Q: Which surface of the target, an HTH gntR-type domain-containing protein from Bacillota, does this nanobody cover?

Target sequence: MLAFDSFRMEEGVPIYLQIMRFVERSIAAGTARDQEELPSRRTLSAMLGVNPNTVQKAYRLLEEEGLMESRSGAKSVLTLDERKVRDVRTKLLEGEIAVLVAALKETGSSKEEALELVARLWDREGGEL

Starting nanobody: QVQLQESGGGLVQPGGSLRLSCAASGFNSIYYPMYWVRQAPEKGLEWVSTIVDYYGYIYYKDSVKGRFTVSRDNAKNTLYLQMNSLKPEDAAQYYCATDSGGGSGSGGYRGQGTQVTVSS

A: An almost entirely helical one. It includes target L17, M20 and R21, then L61 and E65, and a long stretch from R86 to E106 that mixes charged side chains with small or nonpolar ones. Numbering is sequential along each chain, with no antibody scheme. All structures and binding outcomes here are computed predictions, not measurements.

Q: With the starting nanobody as the template, what does P33→R do in CDR1?

A: Predicted binding is reduced. The proline rests against target E94 and A98. Arginine could in principle pair with the glutamate, but the variant cannot be placed reliably, so its contacts are unknown.

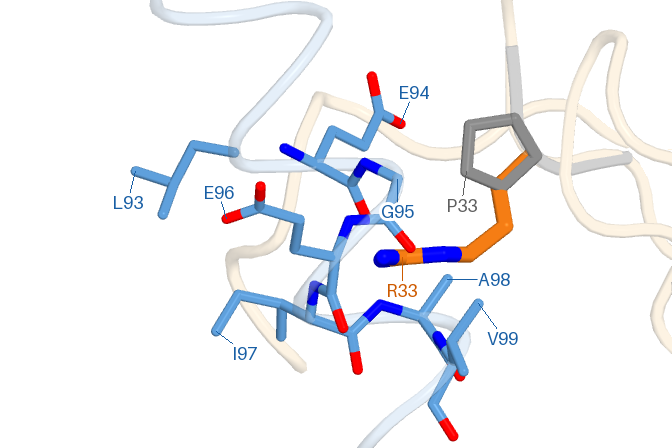
P33→R laid onto the template's pose near target E94 and A98, with the old side chain gray, the new one orange and target residues blue. In every panel, a dashed line is a polar contact in that particular model; the text follows the consensus of the predictions, so the two can differ.

Q: And P33→L?

A: This also reduces predicted binding and leaves the pose uncertain. Since leucine is nonpolar too, proline's compact shape or its restraint on the loop may be what matters.

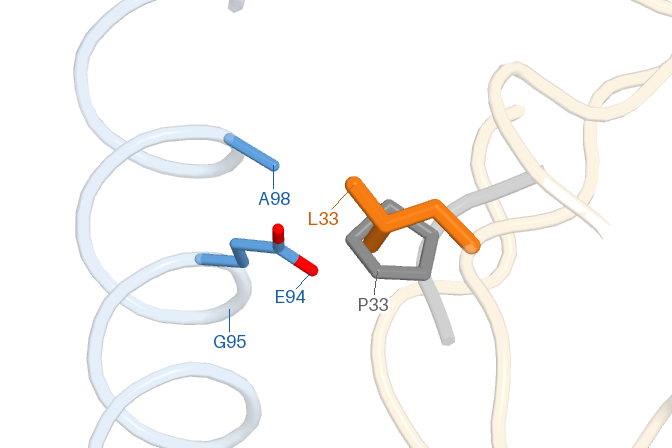
P33→L beside target E94, G95 and A98.

Q: What about Y31→L, in the same loop?

A: Predicted binding is improved, and this variant becomes the template. Tyrosine touches target M20, L61, E65 and K91, whereas leucine keeps only M20 and E65. Elsewhere, binder S104 gains a hydrogen bond to target D87, while binder Y55 loses one to the backbone of target L92. The smaller side chain suits a nonpolar neighbor like methionine and may let the nanobody settle differently.

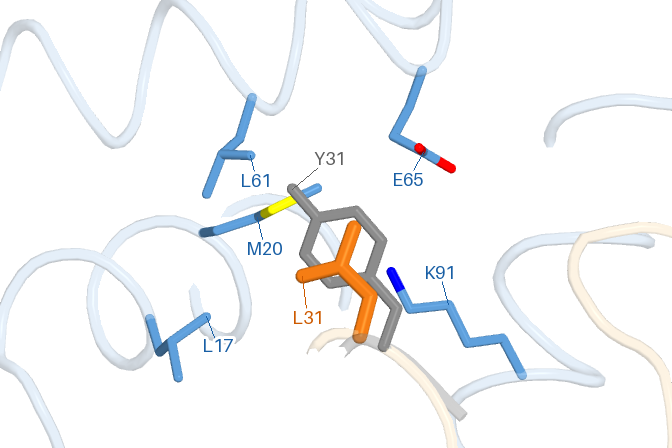
Y31→L among target M20, L61, E65 and K91.

Q: How does V52→S fare in CDR2?

A: It is predicted to destabilize the complex greatly. The valine lies against target V99, and with serine no dependable pose emerges. A small hydroxyl side chain is probably a poor replacement in that hydrophobic contact.

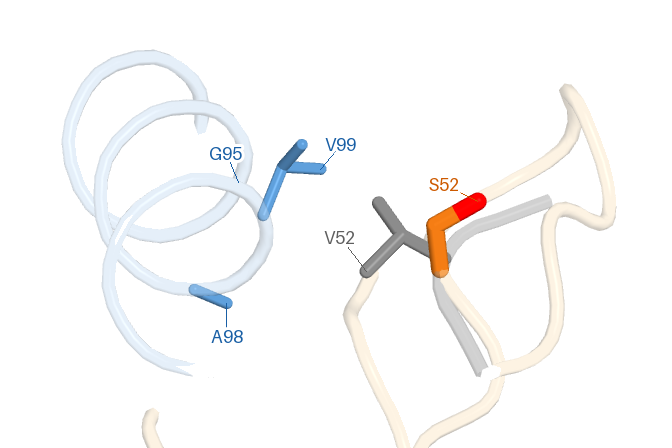
V52→S laid onto the template's pose near target G95, A98 and V99.

Q: And G102→S in CDR3?

A: Predicted binding falls sharply. The glycine only grazes target D87, and the variant's placement is uncertain, so contacts do not explain this. The loop may need a backbone shape that glycine adopts easily.

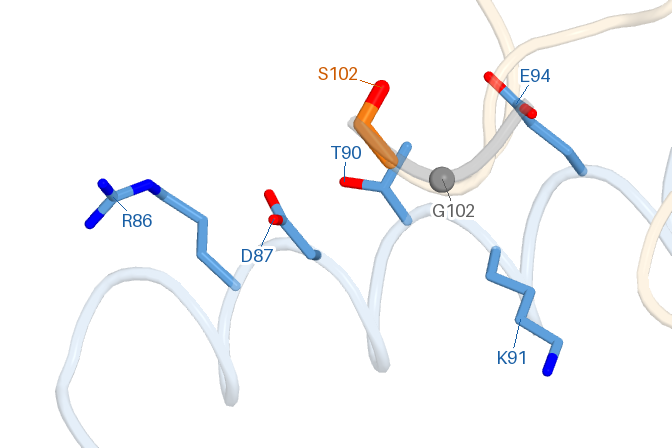
G102→S laid onto the template's pose near target D87, T90 and K91.

Q: What happens with S104→D?

A: Predicted binding is greatly reduced. Serine hydrogen-bonds to target D87, so aspartate would plausibly bring two negative charges together, though there is no trustworthy pose to confirm it.

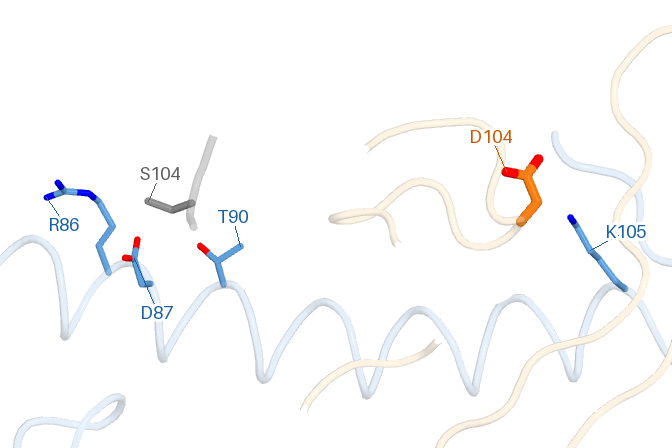
S104→D laid onto the template's pose near target R86, D87 and T90.

Q: Back in CDR2, what about D53→V?

A: A large destabilization is predicted, with no clear binding mode. The aspartate makes only glancing contact with target V13 and L17, which leaves the loss unexplained. It may support the loop's own shape.

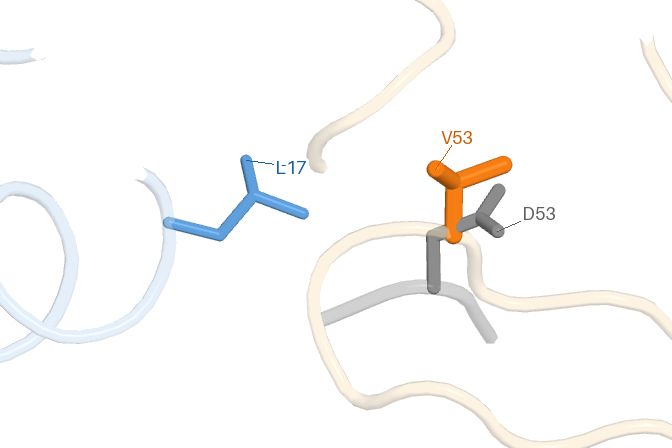
D53→V laid onto the template's pose beside target L17.

Q: What does S100→F do in CDR3?

A: It strongly reduces predicted binding. Serine hydrogen-bonds to target E94, while phenylalanine is much bulkier and has no hydroxyl. Either difference could matter, as the variant's position is unresolved.

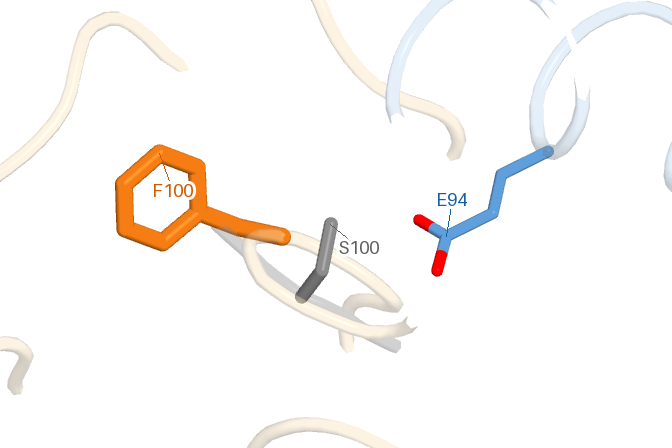
S100→F laid onto the template's pose beside target E94.

Q: And Y32→N in CDR1?

A: Again, predicted binding is much reduced. Tyrosine lies against target K91 and hydrogen-bonds to target E65. Asparagine is probably too short to do both, although its contacts cannot be assigned with confidence.

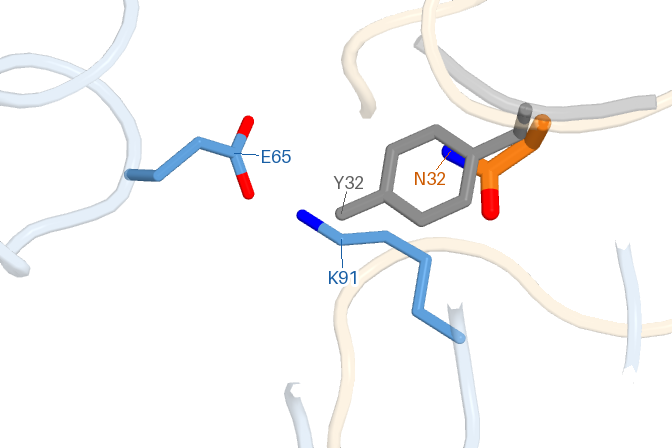
Y32→N with target E65 and K91.

Q: How about Y59→L in CDR2?

A: This edit is predicted to stabilize the complex and joins Y31→L in the template. Leucine keeps the tyrosine's contacts with target A102 and E106 but gives up A103. Binder Y57 now reaches both alanines, while binder K65 loses a salt bridge to target E106. A smaller hydrophobic residue may let its neighbors fit this part of the helix better.

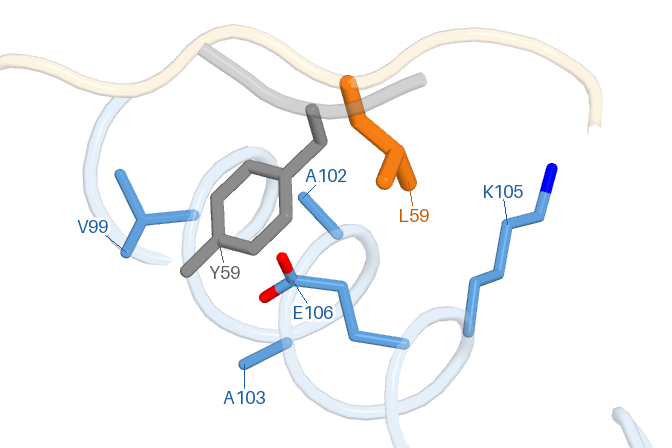
Y59→L near target V99, A102, A103 and E106.

Q: What follows from D99→G in CDR3?

A: Predicted binding improves, so the template takes this edit too. The aspartate has no stable contact, and in the starting design it sits near the like charge of target E94. Glycine hydrogen-bonds to E94 through its backbone, and binder Y35 gains a hydrogen bond to it as well. Others form from binder L31's backbone to target K91 and from binder Y32 to target E65, though some nonpolar contacts go. Removing the charge probably lets the loop approach E94.

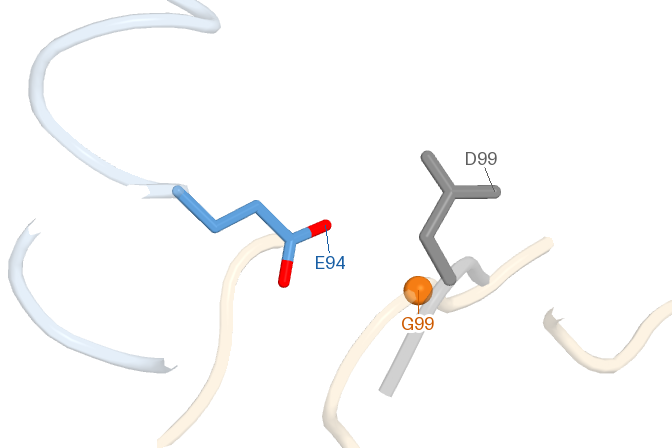
D99→G beside target E94.

Q: On this template, what does S100→T do?

A: It reduces predicted binding. Threonine retains serine's backbone and side-chain hydrogen bonds to target E94, but leans on E94 instead of K91, and binder Y35 no longer packs against that glutamate. The extra methyl group may crowd a closely fitted site.

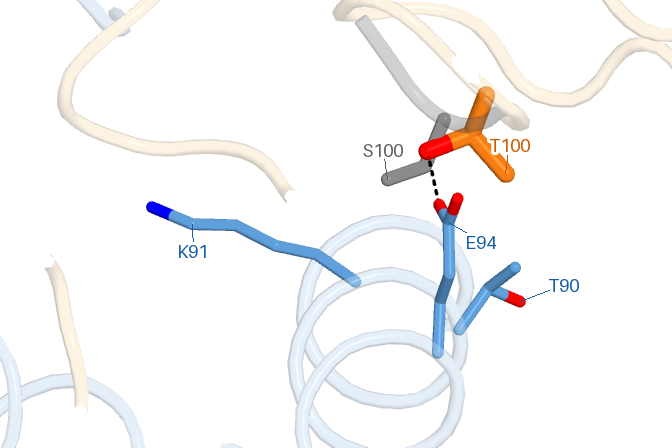
S100→T with target T90, K91 and E94.

Q: How does P33→R behave in this background?

A: The complex is predicted to be far less stable. Arginine keeps proline's contact with target E94 and adds a salt bridge. However, binder Y35 loses its hydrogen bond to E94, as does binder Y32 to target E65. The new charge pair apparently cannot repay the disruption around it.

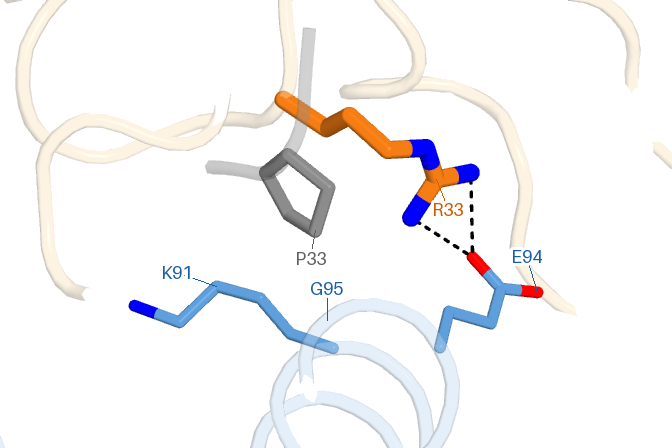
P33→R with target K91, E94 and G95.

Q: And S104→D here?

A: Predicted binding is reduced. Serine hydrogen-bonds to target D87 and touches T90, whereas aspartate holds no lasting contact with the target. Repulsion from D87 would fit the result on both templates.

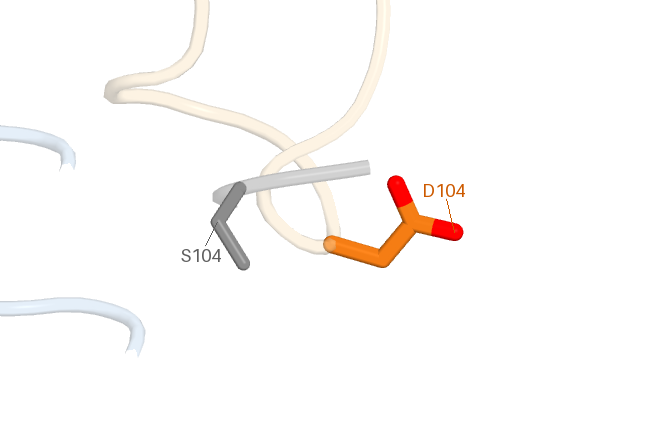
S104→D, with the template nanobody laid onto the variant's pose.

Q: What about S100→F on this template?

A: It is predicted to destabilize the complex. Serine's contacts with target K91 and E94 vanish, phenylalanine forms no steady replacement, and binder Y35 also lets go of E94. Together with the threonine variant, this suggests that the position needs small size as well as a hydroxyl.

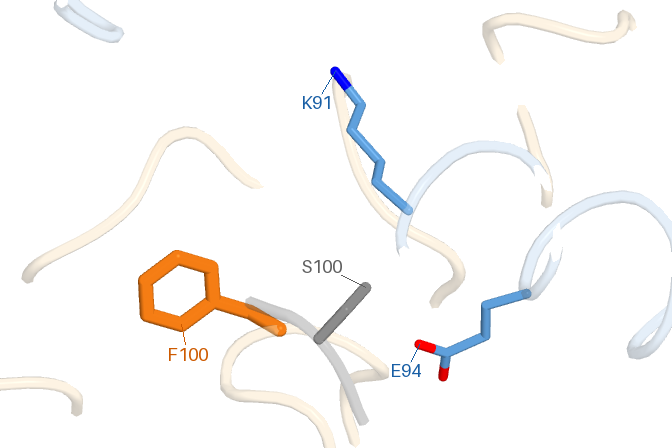
S100→F with target K91 and E94.

Q: And P33→N?

A: Predicted binding drops steeply. Where proline simply touches target E94, asparagine hydrogen-bonds to it and to the backbone of target K91. But the nanobody shifts, and its Y32 loses both target E65 and K91. Charged, nonpolar and polar replacements all fare worse, which suggests that proline helps position CDR1.

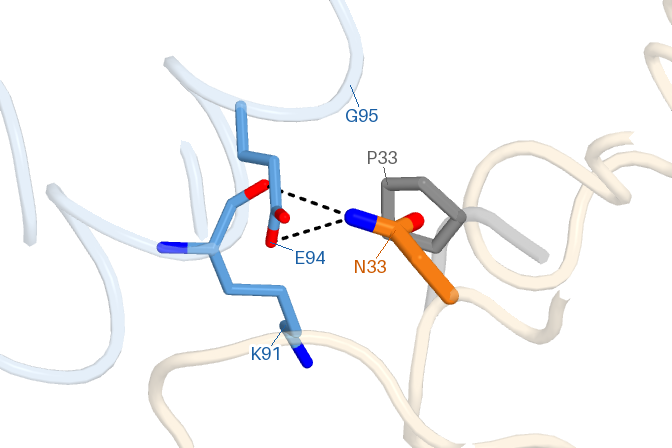
P33→N with target K91, E94 and G95.

Q: Which variant is best overall?

A: Y31→L + Y59→L + D99→G. Its predicted binding is greatly improved over the start, although confidence in the modelled interface is only moderate.

Its sequence: QVQLQESGGGLVQPGGSLRLSCAASGFNSILYPMYWVRQAPEKGLEWVSTIVDYYGYILYKDSVKGRFTVSRDNAKNTLYLQMNSLKPEDAAQYYCATGSGGGSGSGGYRGQGTQVTVSS

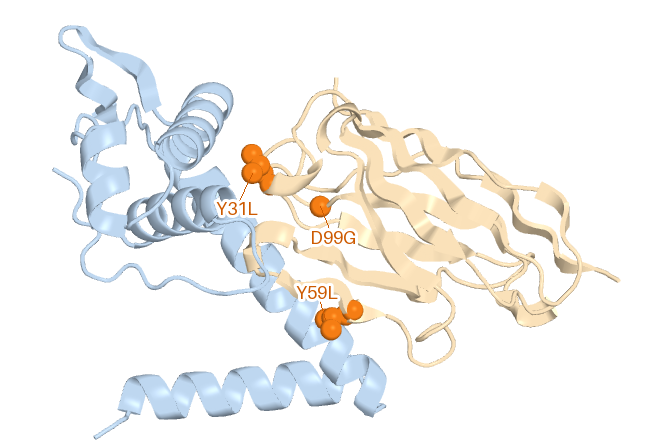
The whole complex, with the target pale blue, the nanobody pale orange and Y31→L + Y59→L + D99→G as orange spheres.

Q: What does this target want from a binder?

A: The predictions favor uncharged hydrogen-bond partners for its acidic residues. Target E94 takes binder Y35, S100 and the backbone of G99, target D87 takes binder S104, and target E65 takes binder Y32.

They also favor modestly sized hydrophobic side chains: leucine over tyrosine at binder positions 31 and 59, by target M20 and A102 respectively, and valine at 52, near target G95 and V99. Binder Y54 and Y55 cover target R21 and its surroundings, though no variant tests them. Binder P33, D53 and G102 are best kept, possibly for loop shape.

The predictions argue against negative charge at binder positions 99 and 104, against extra bulk at 100, and against new polar contacts at 33 that come at the expense of the surrounding hydrogen bonds.